# Nanobody replacements at the surface of an HMA domain-containing protein

The target was an HMA domain-containing protein from a marine metagenome, and the sequence used may be only one domain of it. Its site comprised a short helix and neighboring loops.

Target sequence: MNQILYVFLLFSIAGCGIPETFLGSSNPNIYTEKIDLPTVQCSACQQTITEGLKELEGVQTTYVNLNEEKVLVKYDKTRITLGDLKQTIGKLGYQAGDAPADEEAYNNLPGCCKLPEDR

Starting nanobody: QVQLVESGGGLVQVGGSLRLSCVVSGSISSINTMGWYRQAPGKRREMVADITSNGDAEYAGSVKGRFTISRDNAKKTSYLQMNNVKPEDTGVYYCRLFYSVSYWGQGTQVTVSS

The helical part of the site ran from target Leu82 to Lys91, flanked by Leu56, Arg79 to Thr81, and Asp98 to Asp102. Numbering is sequential along each chain, not by an antibody scheme. All structures and binding effects were computed, not measured. Each candidate was made from, and compared with, the best design so far.

Candidate 1. E58I replaced the binder's CDR2 glutamate, which lay against target Leu82. Predicted binding was greatly reduced, and no reliable pose emerged. A neighboring leucine might seem to invite isoleucine, but the glutamate's charge or reach may have mattered more.

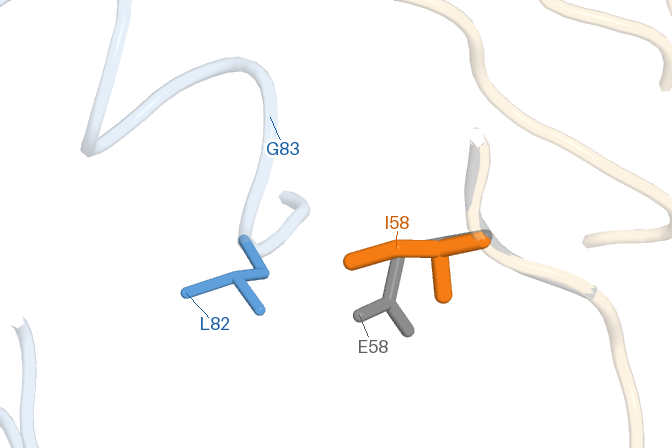
E58I overlaid on the earlier pose near target Leu82 and Gly83, with the old side chain gray, the new one orange and target residues blue. Throughout, dashed lines are the polar contacts of just the one model drawn; the description keeps to bonds found in a majority of the models.

Candidate 2. F98M changed the CDR3 phenylalanine resting on target Asp84. It was predicted to be very harmful, leaving the binder's placement uncertain. Flexible methionine probably could not substitute for a flat, rigid ring.

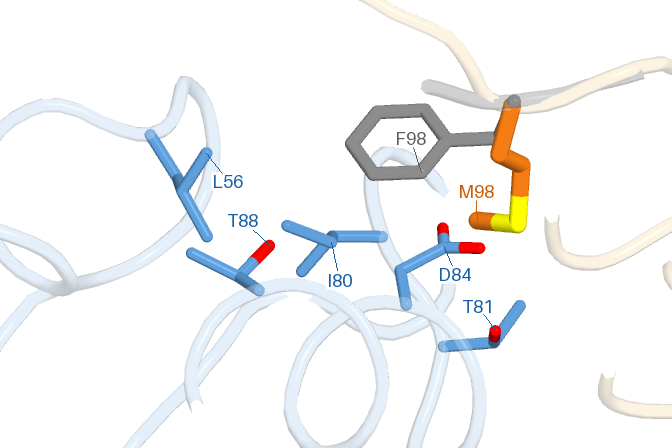
F98M overlaid on the earlier pose near target Ile80 and Asp84.

Candidate 3. I31L altered the CDR1 isoleucine touching target Gln87, Lys91 and Asp102. Predicted binding was improved, and the replacement was kept. Leucine retained the latter two contacts and met Gly90 instead of Gln87. Branching farther from the backbone may have fitted the helix surface better.

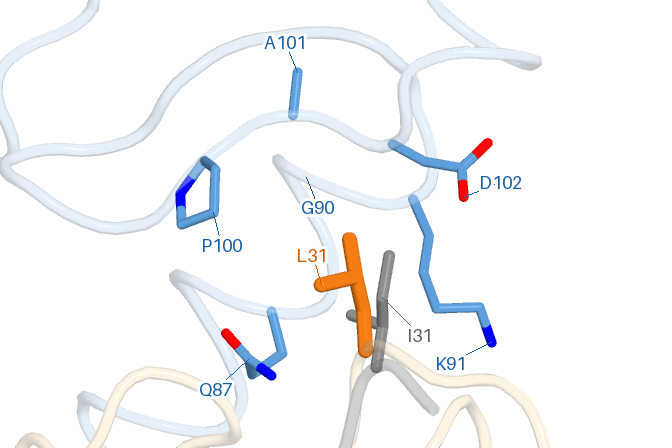
I31L beside target Gln87, Gly90, Lys91 and Asp102.

Candidate 4. Y99S shortened a CDR3 residue that made a backbone hydrogen bond with target Lys91. This was predicted to impair binding severely, with no dependable pose. Serine can make the same backbone bonds, so the ring probably contributed packing or loop support.

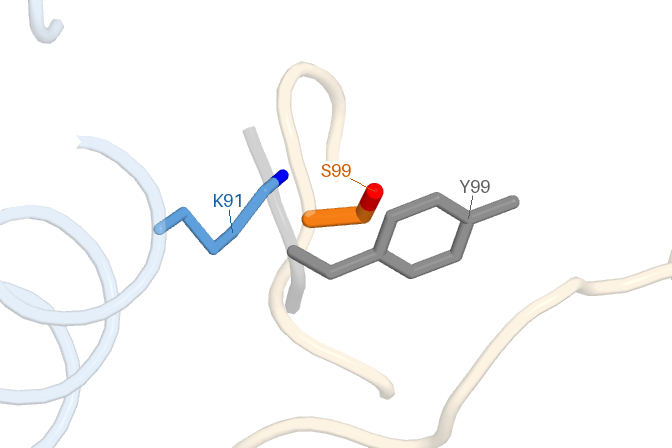
Y99S overlaid on the earlier pose near target Lys91.

Candidate 5. S53N/E58F changed two CDR2 residues: Ser53 hydrogen-bonded to target Gln87, and Glu58 now formed a salt bridge with target Lys77. Predicted binding was sharply reduced, and the complex could not be modelled with confidence. Phenylalanine cannot form that bridge, though the asparagine may also have contributed.

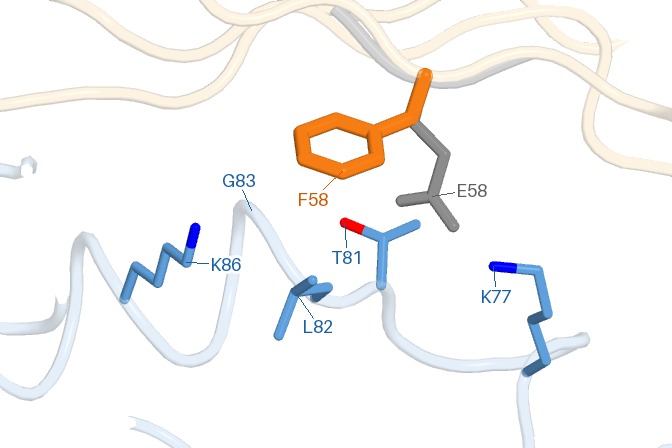
E58F overlaid on the earlier pose near target Lys77 and Leu82.

Candidate 6. In S53T/S100G/V101T, binder Ser53 had hydrogen-bonded to target Gln87 and binder Ser100 to target Lys91, while Val101 had no stable partner. The set was predicted to strengthen binding and was carried forward. Thr53 preserved its bond, Gly100 only grazed target Leu56 and Lys91, and Thr101 made no lasting contact. The contacts did not explain the gain.

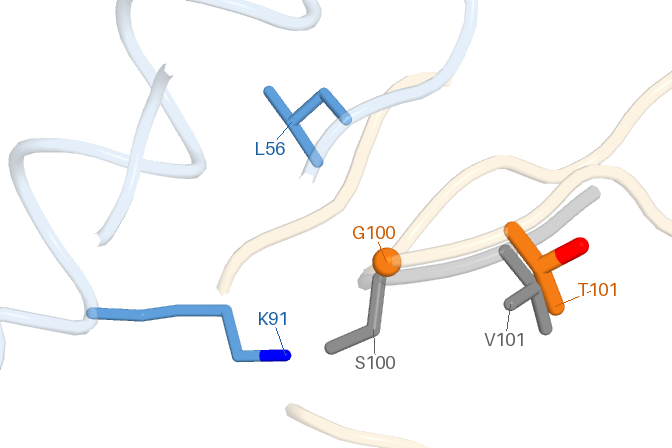
S100G and V101T with target Leu56 and Lys91.

Candidate 7. S29A/T33A removed two CDR1 hydroxyls. Ser29 brushed target Lys91, whereas Thr33 hydrogen-bonded to the backbone of target Gly83 and Asp84 and to the Asp84 side chain. The pair was predicted to weaken binding greatly, and no trustworthy pose remained. Losing Thr33's bonds was the likelier cause, although it was not tested alone.

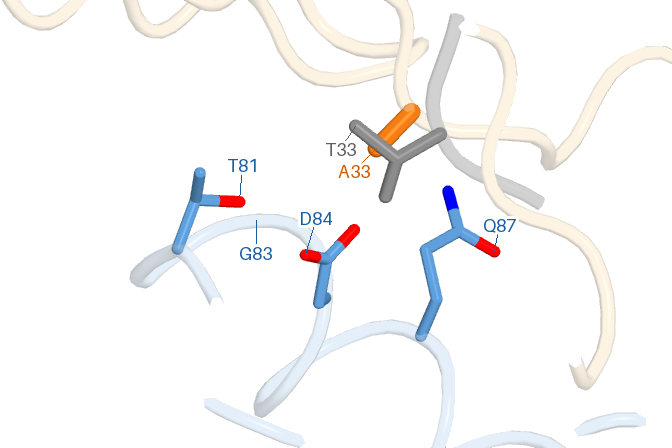
T33A beside target Gly83 and Asp84.

Candidate 8. N32H/R96D replaced CDR1 Asn32, which made a backbone hydrogen bond with target Gln87, and CDR3 Arg96, which formed a salt bridge with target Asp84. Predicted binding was much reduced, without a credible pose. Charge reversal plausibly turned attraction into repulsion, but the histidine's share was unknown.

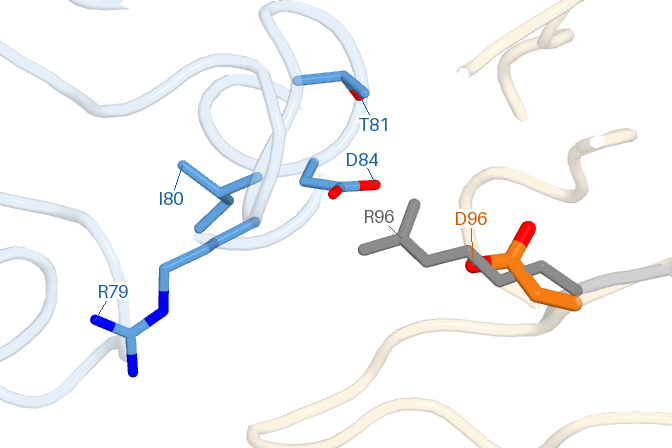
R96D overlaid on the earlier pose near target Arg79 and Asp84.

Candidate 9. L31T/D50E/G100Q involved all three binder loops. Leu31 lay against target Gly90, Lys91 and Asp102, and Gly100 skimmed target Leu56 and Lys91. Binder Asp50 touched and hydrogen-bonded to target Thr81, near the like-charged Asp84. The combination was predicted to be very harmful, and its placement was unresolved. Lost hydrophobic surface or crowding by longer side chains could have been responsible.

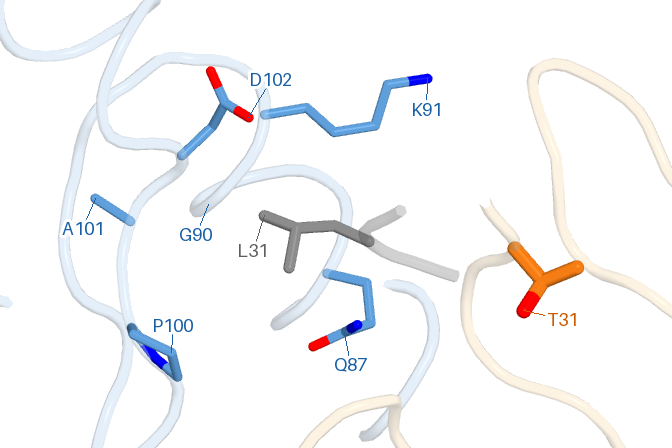
L31T overlaid on the earlier pose near target Gly90, Lys91 and Asp102.

Candidate 10. F98W/Y99H exchanged two CDR3 rings, Phe98 against target Ile80 and Asp84, and Tyr99 lightly touching target Lys91. It was predicted to impair binding greatly. Both new rings kept the same partners, so the contacts offered no explanation. Ring size or polarity may have mattered.

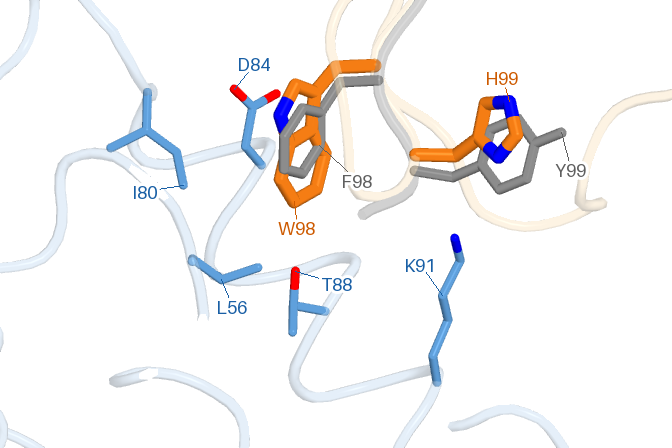
F98W and Y99H with target Ile80, Asp84 and Lys91.

Candidate 11. N54Y enlarged the CDR2 asparagine lying on target Ala99 and Pro100. Predicted binding was reduced. Tyrosine retained only Pro100. Binder Leu31 gained contact with target Gln87, and Arg96 a bond to the target Arg79 backbone. However, Thr33 lost its bonds to the target backbone, and binder Asp56 its salt bridge with target Lys86. The bulky ring may have shifted the binder.

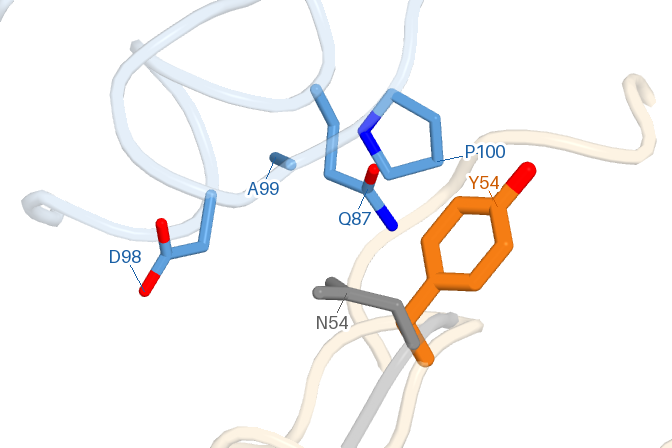
N54Y beside target Ala99 and Pro100.

Candidate 12. T52D introduced a charge where CDR2 Thr52 rested on target Gly83 and Gln87. This was predicted to weaken binding severely. Aspartate scarcely reached target Gly83 and Lys86. Despite new contacts elsewhere, binder Leu31 left target Gly90 and Lys91, and Asn32 lost its bond to target Gln87. A short, charged group probably suited this packing position poorly.

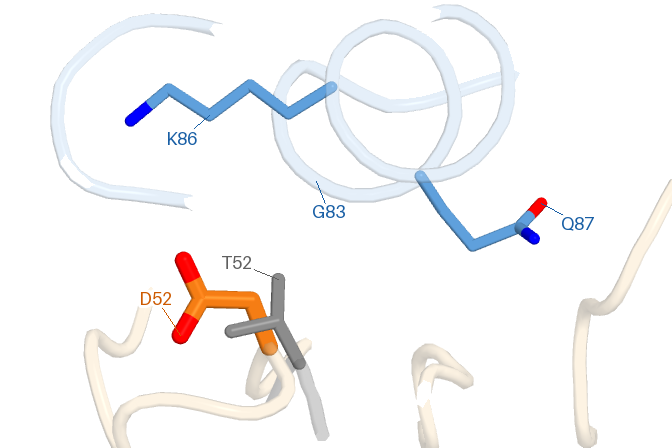
T52D beside target Gly83, Lys86 and Gln87.

Candidate 13. S30R/L31P changed CDR1 Ser30, which grazed target Asp102, and Leu31, which contacted target Gly90, Lys91 and Asp102. Predicted binding was greatly reduced. Arginine found no stable partner. Proline kept leucine's contacts and added target Gln87, but binder Thr33 lost its bond to the target Asp84 backbone. Proline's rigidity may have distorted the loop.

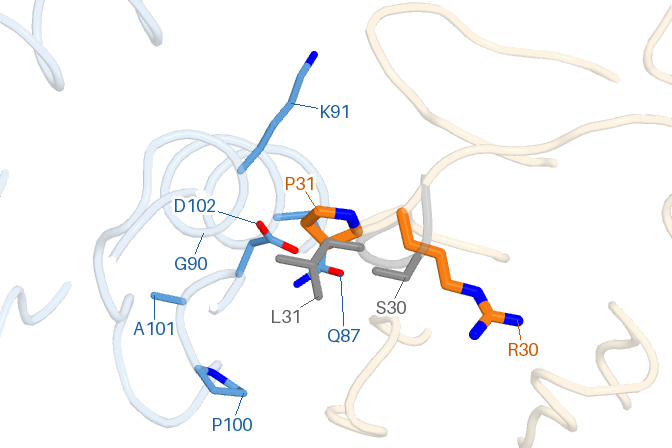
L31P and S30R with target Gln87, Gly90, Lys91 and Asp102.

Candidate 14. T52L/T53H/E58N reworked CDR2. Thr52 lay on target Gly83 and Gln87, Thr53 hydrogen-bonded to Gln87, and Glu58 now only skimmed target Thr81 to Gly83. The set was predicted to be highly harmful. Leu52 met target Gly83 and Lys86, His53 merely brushed target Pro100, and Asn58 stayed marginal. Binder Asn32 and Thr33 lost bonds to target Gln87 and Asp84, respectively, suggesting a disturbance that spread into CDR1.

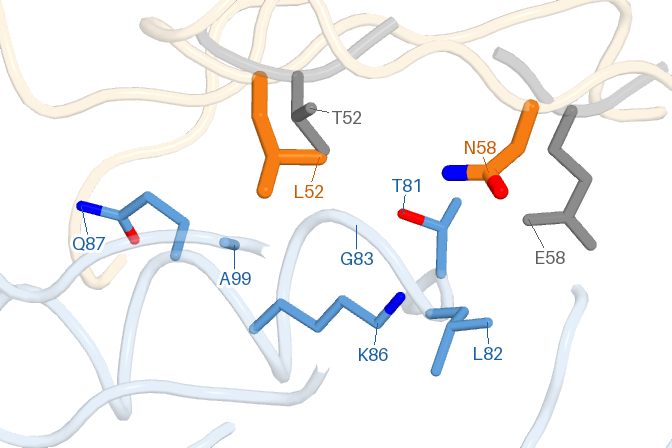
T52L and E58N with target Leu82, Gly83, Lys86 and Gln87.

Candidate 15. S30G/L31Y/F98L replaced binder Ser30, at the edge of target Asp102; Leu31, on target Gly90, Lys91 and Asp102; and Phe98, on target Ile80 and Asp84. Predicted binding was far lower, with no reliable pose. Losing the Phe98 ring echoed candidate 2, though tyrosine might also have crowded the helix.

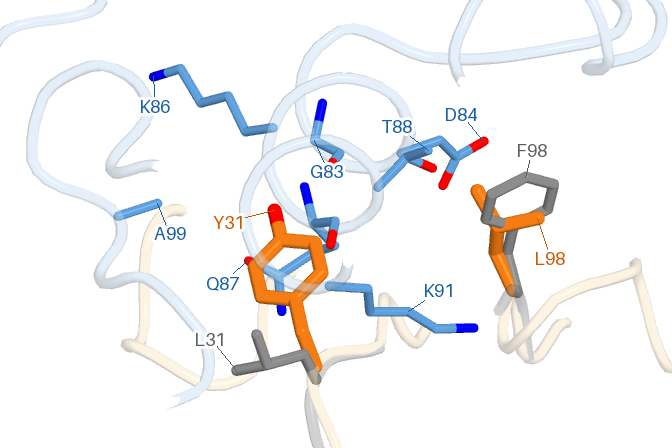
L31Y and F98L overlaid on the earlier pose near target Asp84, Gln87 and Lys91.

Candidate 16. D50F/F98L removed binder Asp50's hydrogen bond to target Thr81 and the ring resting on target Ile80 and Asp84. It was predicted to impair binding severely, leaving the arrangement uncertain. Any relief of repulsion between Asp50 and target Asp84 was apparently outweighed by lost bonding or altered packing.

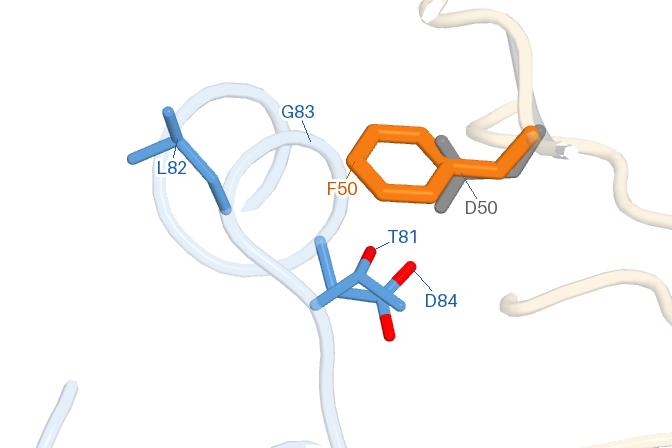
D50F overlaid on the earlier pose near target Thr81 and Asp84.

Candidate 17. S29G/T52Q changed binder Ser29, which brushed target Lys91, and Thr52, which lay on target Gly83 and Gln87. The pair was predicted to be helpful and was kept. Gly29 had no lasting contact, while Gln52 retained both partners and added target Lys86. Binder Tyr99 settled against target Lys91 as Leu31 left it. Binder Asn54 lost target Ala99, and Asp56 its bridge to target Lys86. Glutamine's neutral, polar reach may have suited the helix, but neither replacement was tested alone.

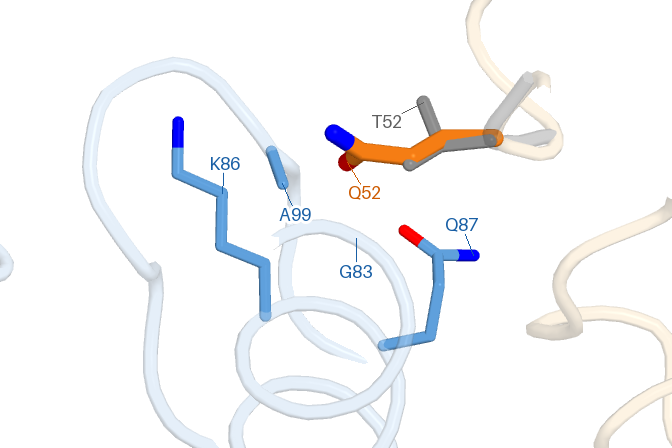
T52Q beside target Gly83, Lys86 and Gln87.

Candidate 17 was the best design overall, carrying S29G/I31L/T52Q/S53T/S100G/V101T. Its interface was modelled with confidence, and its predicted binding was greatly improved over the start.

Final nanobody: QVQLVESGGGLVQVGGSLRLSCVVSGSIGSLNTMGWYRQAPGKRREMVADIQTNGDAEYAGSVKGRFTISRDNAKKTSYLQMNNVKPEDTGVYYCRLFYGTSYWGQGTQVTVSS

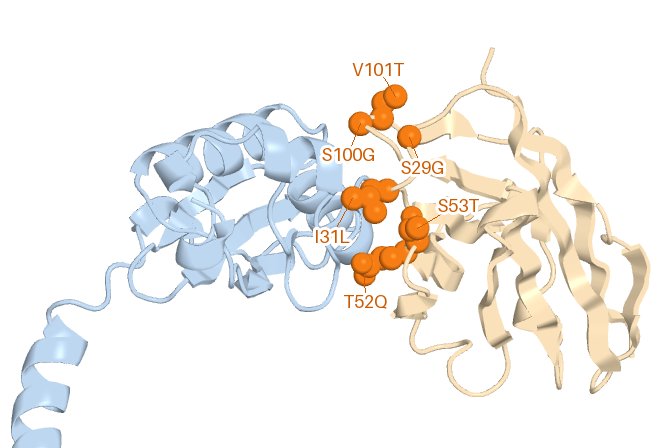
The final complex, with the target pale blue, the binder pale orange and side chains differing from the start as orange spheres.

The predictions favored a binder that surrounded target Asp84 with a hydroxyl at binder position 33, a positive charge at 96 and a phenylalanine ring at 98, which also covered target Ile80. Target Gln87 was served by a backbone bond from binder Asn32, a small hydroxyl residue at 53 and a neutral, polar side chain at 52. Toward the ends of the site, the models favored binder Asp50 against target Thr81, Leu31 against target Gly90 and Asp102, and Tyr99 against target Lys91.

The single replacements argued against aspartate at binder position 52, a bulky ring at 54, isoleucine for Glu58, methionine for Phe98 and serine for Tyr99. Removing the Thr33 hydroxyl or reversing the Arg96 charge also appeared unfavorable, though each was tested only in combination. Overall, the predictions favored modest changes that preserved the hydrogen bonds to target Gly83, Asp84 and Gln87.